The surface covered by this antibody Fv is a group of β-strands and adjoining loops, rich in lysine and arginine, on a bacterial DUF167 domain-containing protein.

Target sequence: MKITIRVKPGAKKDFLERMSDGTFVVKVRAKAEDGKANEAVRELIADEFKISKSRIKILSPRSRIKIVEIE

Starting heavy (HC) and light (LC) variable domains: VH: QVQLVQSGAEVKKPGASVKVSCKASGYTITSYDIHWVRQAPGQGLEYMGWIDPEDGDTNYAQKFQGRVTMTRDTSISTVYMEVRRLRSDDTAVYYCATLDYPNNVWGQGTLVTVSS VL: DIVMTQSPSSLSASVGDRVTITCRASQNIYDSLHWYQHEPGKAPKLLIYAVDVLAGGVTSRFSGSGSGTDFTLTISTLQPEDFATYYCLQSDEEPWTFGGGTKVDIK

Co-folded model of the target and the binder:
Amino acid sequence: MKITIRVKPGAKKDFLERMSDGTFVVKVRAKAEDGKANEAVRELIADEFKISKSRIKILSPRSRIKIVEIE
Amino acid sequence: QVQLVQSGAEVKKPGASVKVSCKASGYTITSYDIHWVRQAPGQGLEYMGWIDPEDGDTNYAQKFQGRVTMTRDTSISTVYMEVRRLRSDDTAVYYCATLDYPNNVWGQGTLVTVSS
Amino acid sequence: DIVMTQSPSSLSASVGDRVTITCRASQNIYDSLHWYQHEPGKAPKLLIYAVDVLAGGVTSRFSGSGSGTDFTLTISTLQPEDFATYYCLQSDEEPWTFGGGTKVDIK
């Protein structure tokens, strides 16, 4: 299953908001540096879906529009 | 129904400025970025940049940096795109859009004609 | 900026033909590749996002494939309403960039 996540860096805390169209907005404290923002995204999605982080694959690791596959 | 409605066609002289509005309805405008794309006659689509209406953050393609300004007024669910120091090669149809996946919403387009 | 090179720039085809359009990125863009259809006088229409996912309401005659730098849009059986210009768009790195377009004309 592929889902779309819009990432907004520089927030006061990491959190996830589910949009009415089934997409997500993820706000992260990390600057737009790939490794830190991507790990925050992985953690927030794992918590939202109640799944292991190992099931989450970020298909667009450099984009602020993350396409994520959940296996 | 989700819609983006743009302001009407404009005719401008070289050196003038144009400001195109894009009004959102059917959703909260702060939920998504608004992207701007243009198409000159006989040319392909050209990406211009985006604005985040929530905080006013912007990103412009290098070609437009310094000449284009995007702003918002969330109280009327509207964003604006202004091109300054117009040249004849700025003649184009200008679109606003939410370029989200899986869903795109596009404005109807605004023709800006720059002629002496 | 990432350069998106589309091939061919135009083609002529008949109703019923299989049409293949390619897009090559100047660097790895992962799966951040989307396909649009554009008819004169209308706004562009999203066909496929993330390489191979059909947008809502898009006929299964359209399909996408590829990864990394080389991507393909396929129309399995061309219909009268498919005569349009097609664009790829990359969203991997800002600024986003369109390919140059492929115009599909009636033969």
């Amino acid at each position: 299953m592929k889902i779309t996540i819009r990432v907004k860096p520089g927030a006061k805390k990491d959190f996830l908001e589910r949009m009415s169209d089934g997409t997500f907005v993820v706000k992260v404290r990390a600057k737009a540096e790939d490794g830190k923002a991507n790990e925050a995204v992985r953690e927030l999605i794992a918590d939202e879906f109640k799944i292991s982080k190992s099931r989450i694959k970020i298909l667009s690791p450099r984009s602020r529009i993350k396409i994520v596959e959940i296996e | 129904q989700v819609q983006l409605v743009q302001s009407g066609a404009e005719v401008k002289k070289p050196g003038a400025s144009v400001k195109v509005s894009c009004k959102a309805s059917g959703y909260t405008i702060t939920s998504y970025d608004i992207h701007w794309v243009r198409q000159a006659p006989g040319q392909g689509l050209e990406y211009m940049g985006w604005i985040d209406p929530e905080d006013g953050d912007t990103n412009y393609a290098q070609k437009f940096q310094g000449r284009v300004t995007m702003t918002r007024d969330t109280s009327i669910s509207t964003v604006y795109m202004e091109v300054r120091r117009l040249r004849s090669d700025d003649t184009a149809v200008y679109y606003c859009a939410t370029l989200d996946y899986p869903n795109n919403v596009w404005g109807q387009g605004t023709l800006v004609t720059v002629s002496s | 900026d990432i350069v998106m090179t589309q091939s061919p720039s135009s083609l002529s085809a008949s109703v019923g033909d299989r049409v293949t359009i390619t897009c090559r990125a100047s660097q790895n863009i992962y799966d951040s590749l989307h396909w649009y259809q554009h008819e004169p006088g209308k706004a562009p229409k999203l066909l496929i996002y993330a390489v191979d996912v059909l947008a809502g309401g898009v006929t299964s005659r359209f399909s996408g494939s590829g990864s990394g730098t080389d991507f393909t849009l396929t129309i399995s059986t061309l219909q009268p309403e498919d005569f349009a210009t097609y664009y790829c768009l990359q969203s991997d790195e800002e600024p986003w960039t369109f390919g140059g377009g492929t115009k599909v004309d009636i033969k």

Numbering runs sequentially along each chain. The effects described here, like the structures behind them, come from computational prediction and may differ from real binding.

Initially, HC Asp33, Asp52, Glu54 and Asp100 form salt bridges across target Arg6, Lys8, Lys27 and Arg64. The LC lies along the target loop from Leu59 to Ser63 and reaches target Lys2, Ile65 and Ile67. Each mutant is built on and compared with the reference, the best design so far, beginning with this one.

With tyrosine in place of LC Asp31, in CDR-L1, predicted binding is essentially unchanged. Like the aspartate, the tyrosine rests against target Leu59 and shares a main-chain hydrogen bond with it, an interaction that needs no particular side chain. LC Tyr49 gains contact with target Thr4, without evident benefit, and the mutation is not kept.

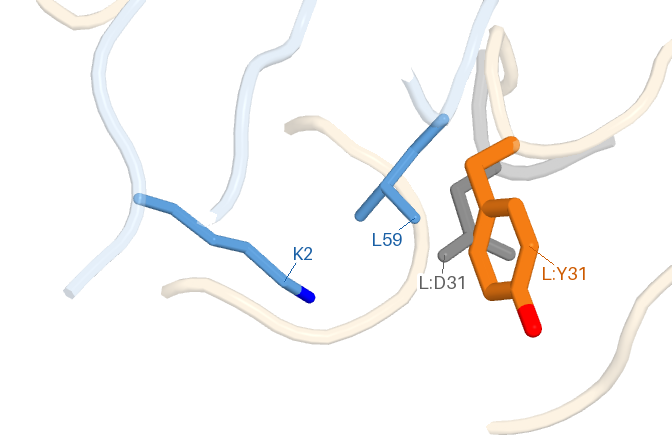
Tyrosine in place of LC Asp31 near target Lys2 and Leu59, with the old side chain gray, the new one orange and target residues blue. Dashes in these pictures mark polar contacts in a single prediction; a bond that most other predictions lack is treated as absent in the text.

A mutant with tryptophan in place of HC Thr30, glutamate in place of HC Asp52 and isoleucine in place of LC Ala50 is predicted to bind more weakly. The glutamate keeps the salt bridge to target Lys8 and adds packing, while the tryptophan, like the threonine, only grazes that lysine. The isoleucine meets target Ile67 as alanine does. HC Tyr32 gains target Met19, but LC Asp31 loses its hold on target Leu59, perhaps because the added bulk shifts the LC.

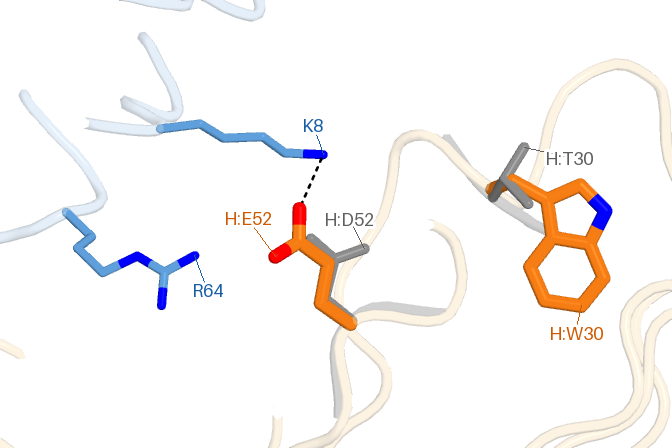
Glutamate in place of HC Asp52 and tryptophan in place of HC Thr30, with target Lys8 and Arg64.

Glutamine in place of HC Asp52, aspartate in place of LC Tyr30 and phenylalanine in place of LC Asp52 together are expected to reduce affinity sharply. No reliable complex emerges, so the new contacts are unknown. The mutations remove the carboxylates paired with target Lys8 and Lys2 and the ring lying on target Pro61, any of which could matter.

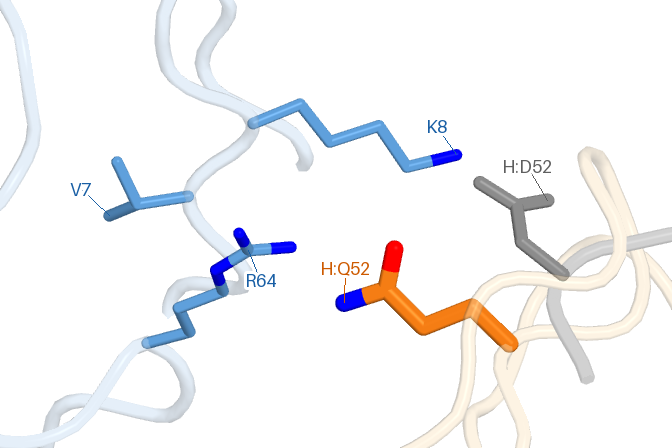
Glutamine in place of HC Asp52, with target Val7, Lys8 and Arg64.

Methionine in place of LC Gln27 leaves predicted affinity about where it is. Either side chain merely brushes target Arg62, suggesting that this CDR-L1 position is too peripheral for a nonpolar replacement to help. The glutamine stays.

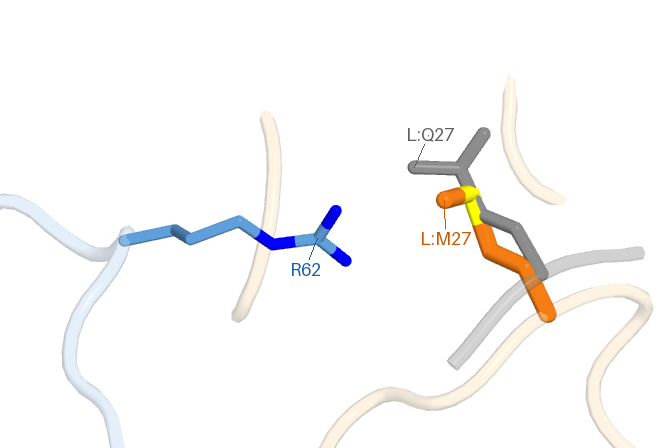
Methionine in place of LC Gln27, beside target Arg62.

When asparagine in place of HC Trp50, glycine in place of HC Asp52 and asparagine in place of LC Tyr30 are combined, predicted affinity falls steeply. The model cannot place this Fv with confidence. In the reference, these residues cover target Arg64, pair with target Lys8 and cover target Pro61, respectively. Small neutral replacements probably supply neither the surface nor the charge, though their separate effects are unresolved.

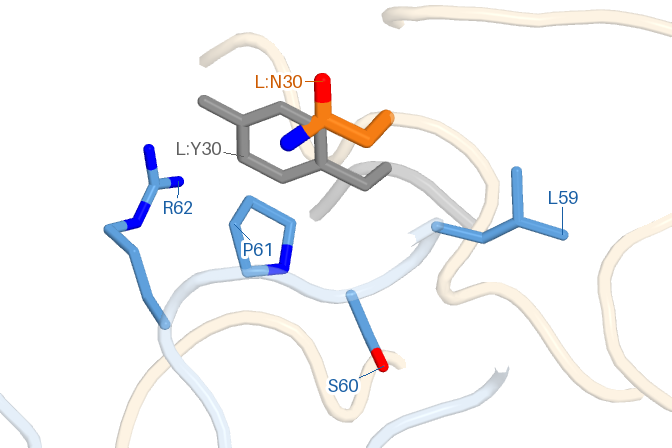
Asparagine in place of LC Tyr30, with the target loop from Leu59 to Arg62.

The next mutant has aspartate in place of HC Ser31, isoleucine in place of LC Val51 and serine in place of LC Asp92, and its predicted binding is reduced. HC Asp31 preserves the backbone hydrogen bond to target Arg6 and adds contact with target Met19. LC position 51 makes no lasting contact in either form. Ser92 trades packing and a salt bridge with target Arg62 for a main-chain bond to target Ser63, and LC Asn28 also lets go of Arg62. Releasing this arginine is a plausible cause.

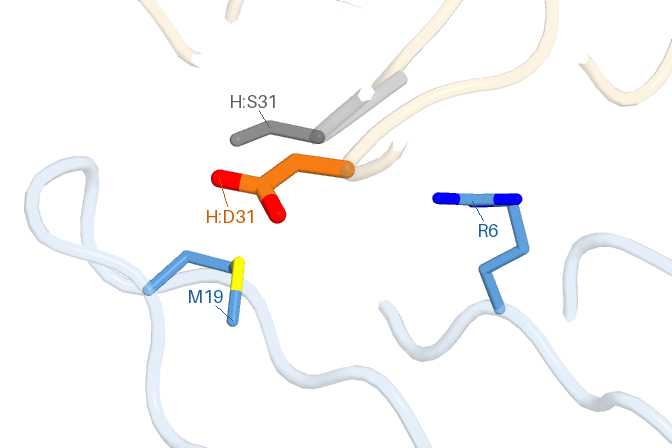
Aspartate in place of HC Ser31, with target Arg6 and Met19.

Aspartate in place of HC Ser31, now with histidine in place of HC Tyr32 and phenylalanine in place of HC Tyr101, is expected to enhance affinity. Asp31 again adds contact with target Met19, and Phe101 keeps the backbone hydrogen bond to target Thr4. The smaller His32 still hydrogen-bonds to target Asp21 but no longer leans on target Arg6, which now packs and pairs with HC Asp33 and leaves HC Asp100. This rearrangement may suit the arginine, although no mutation can be credited alone. The mutant becomes the reference.

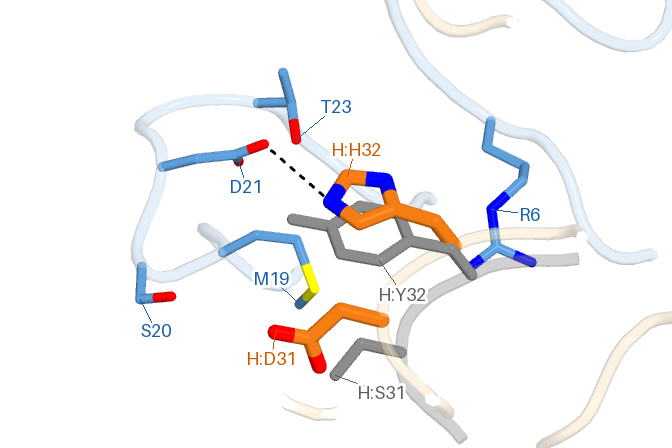
Histidine in place of HC Tyr32 and aspartate in place of HC Ser31, with target Arg6, Met19 and Asp21.

With leucine in place of HC His32, serine in place of LC Tyr30 and arginine in place of LC Ser32, the Fv is predicted to bind far more weakly. Its position on the target is too uncertain to give contacts. Leucine cannot reproduce the histidine's hydrogen bond to target Asp21, and serine lacks the ring that covers target Pro61 and Arg62. The arginine brings bulk and positive charge to a basic loop, where LC Ser32 only skims target Ser60 and Ser63.

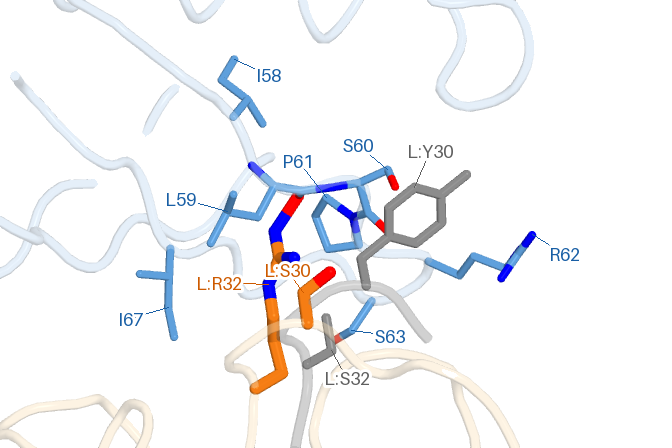
Arginine in place of LC Ser32 and serine in place of LC Tyr30, with the target segment from Ile58 to Ser63 and target Ile67.

Tyrosine in place of LC Asp31 is tried again on the current reference, and predicted affinity rises. The tyrosine stays against target Leu59, though the main-chain hydrogen bond is lost, and HC Asp100 regains its salt bridge to target Arg6. An aromatic ring is a reasonable partner for leucine, but the same mutation is neutral in the starting design, so the benefit apparently depends on the altered HC. This mutant is carried forward as the reference.

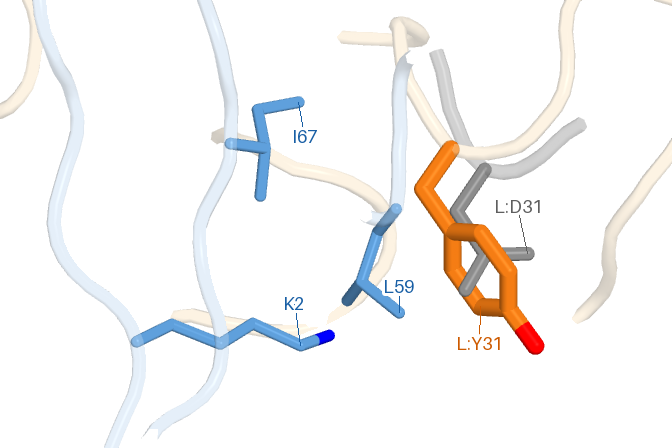
Tyrosine in place of LC Asp31, with target Lys2, Leu59 and Ile67.

Histidine in place of LC Asn28 is expected to reduce affinity. The asparagine takes part in a backbone hydrogen bond with target Arg62, whereas the histidine scarcely reaches that residue. The backbone bond between LC Ala50 and target Lys2 also disappears, suggesting a shift beyond the mutated site.

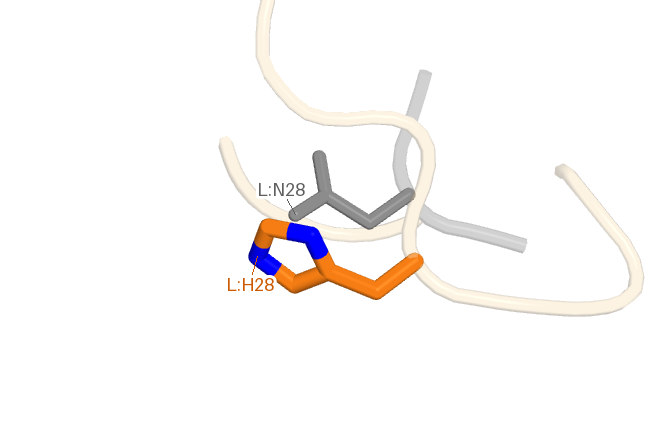
Histidine in place of LC Asn28, with no target residue near enough to be drawn.

For leucine in place of HC Ile29, tyrosine in place of HC His32 and threonine in place of LC Val53, predicted binding is reduced. HC position 29 has no stable contact before or after. Tyr32 keeps the hydrogen bond to target Asp21 and adds packing, while Thr53 exchanges packing on target Lys2 for a hydrogen bond. Elsewhere, HC Phe101 and LC Tyr49 stop packing against target Thr4, and HC Asp100 separates from target Arg6. These losses probably outweigh the local gains.

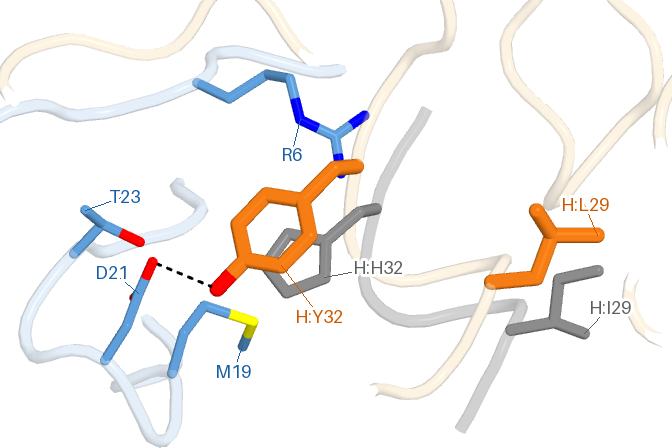
Tyrosine in place of HC His32 and leucine in place of HC Ile29, with target Arg6, Met19, Asp21 and Thr23.

Predicted affinity falls with tyrosine in place of LC Ser91, in CDR-L3. The backbone hydrogen bond to target Ser63 survives, and HC Pro102 settles against target Thr23. However, LC Tyr49 leaves target Thr4 and LC Ala50 loses its bond to target Lys2, as if fitting the large ring displaced the neighbouring CDR-L2.

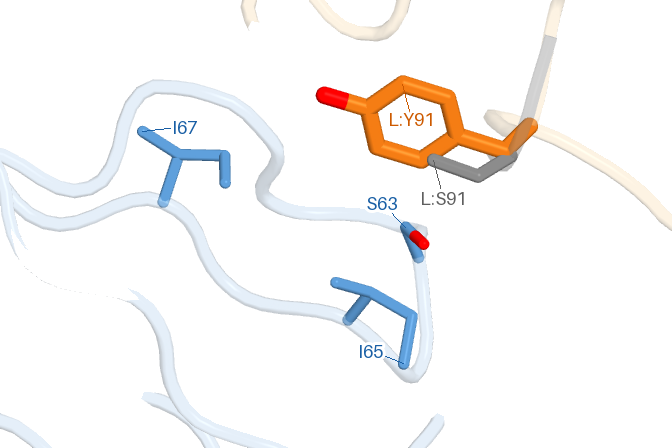
Tyrosine in place of LC Ser91, with target Ser63, Ile65 and Ile67.

Tryptophan in place of LC Tyr30 has little effect on predicted binding. The indole covers target Pro61 as the tyrosine does, but gives up packing with target Arg62, while LC Tyr31 recovers its main-chain bond to target Leu59. Either ring seems adequate over the proline, and the reference retains tyrosine.

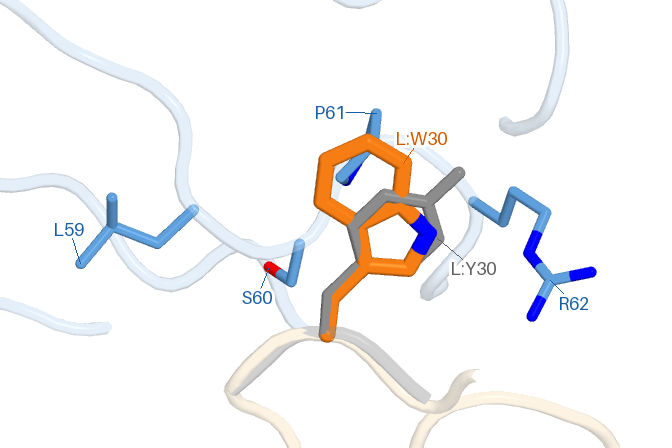
Tryptophan in place of LC Tyr30, with the target loop from Leu59 to Arg62.

A mutant carrying lysine in place of HC Pro102, phenylalanine in place of LC Tyr30 and leucine in place of LC Tyr31 is predicted to bind much more weakly. Phe30 keeps target Pro61 but not Arg62, and Leu31 keeps target Leu59. Lys102 lies against target Thr23, which the proline hardly reaches. HC Phe101 detaches from target Thr4, and target Arg6 switches from HC Asp100 to HC Asp52. Losing the rigid proline may reshape CDR-H3, though that mutation is not tested alone.

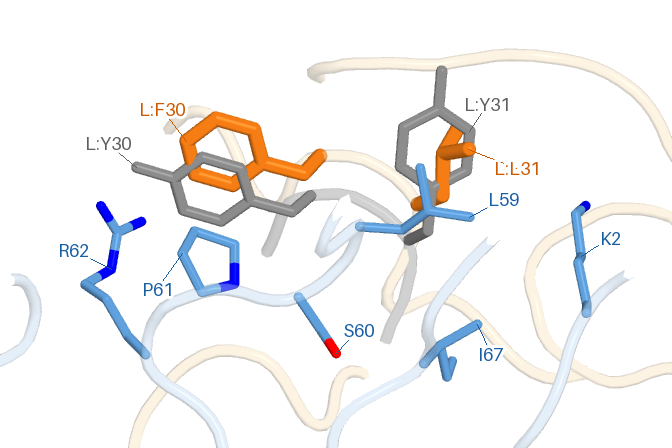
Phenylalanine in place of LC Tyr30 and leucine in place of LC Tyr31, with target Leu59, Pro61 and Arg62.

With isoleucine in place of LC Trp96, predicted binding is reduced. The tryptophan sits against target Ile65, whereas the isoleucine makes no persistent target contact. Hydrophobicity alone appears insufficient here without the reach of the indole.

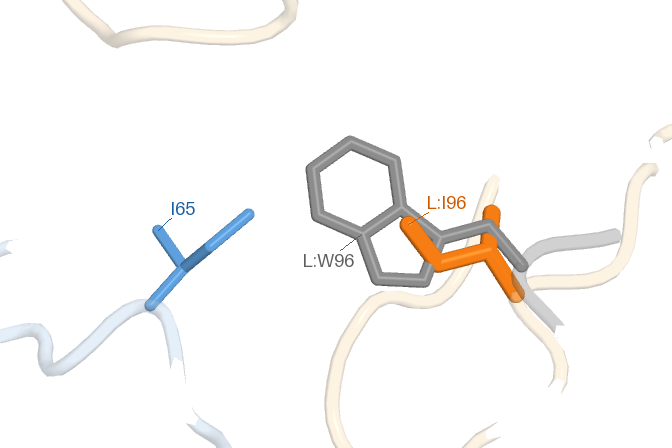
Isoleucine in place of LC Trp96, with target Ile65.

The best design overall carries HC Asp31, His32 and Phe101 with LC Tyr31. It has a confidently modelled interface and is predicted to bind much more tightly than the starting Fv.

Final sequence: VH: QVQLVQSGAEVKKPGASVKVSCKASGYTITDHDIHWVRQAPGQGLEYMGWIDPEDGDTNYAQKFQGRVTMTRDTSISTVYMEVRRLRSDDTAVYYCATLDFPNNVWGQGTLVTVSS VL: DIVMTQSPSSLSASVGDRVTITCRASQNIYYSLHWYQHEPGKAPKLLIYAVDVLAGGVTSRFSGSGSGTDFTLTISTLQPEDFATYYCLQSDEEPWTFGGGTKVDIK

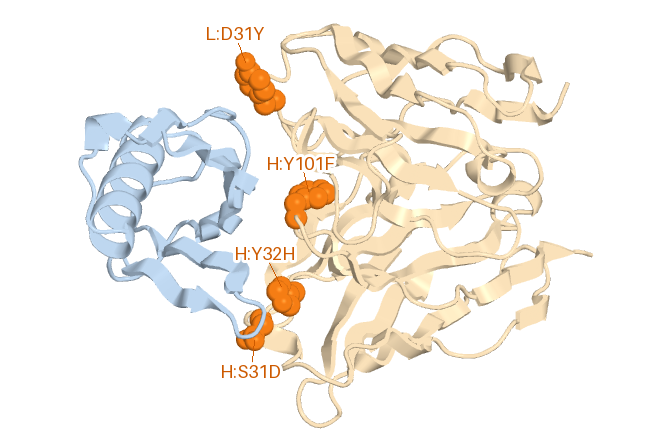
The final complex, with the target pale blue, the Fv pale orange and side chains that differ from the start as orange spheres.

The predictions favor an acidic binder for this basic surface: HC Asp33 and Asp100 at target Arg6, HC Asp52 and Glu54 around target Lys8 and Lys27, LC Asp52 at target Lys2, LC Asp92 at target Arg62, and HC Asp33 and LC Glu94 at target Arg64. They also favor aromatic cover, with LC Tyr30 or tryptophan on target Pro61, LC Tyr31 on target Leu59, LC Trp96 on target Ile65, HC Trp50 on target Arg64, and HC Phe101 and LC Tyr49 on target Thr4. HC Asp31 and His32 suit target Met19 and Asp21 as part of a combination.

Single mutants argue against histidine at LC 28, a large ring at LC 91 and a shorter side chain at LC 96. Combined mutants suggest, less directly, avoiding small polar residues at LC 30, loss of the paired carboxylates and replacement of HC Pro102. A new local contact is not expected to help when it comes with a looser hold on target Thr4, Arg6 or Arg62.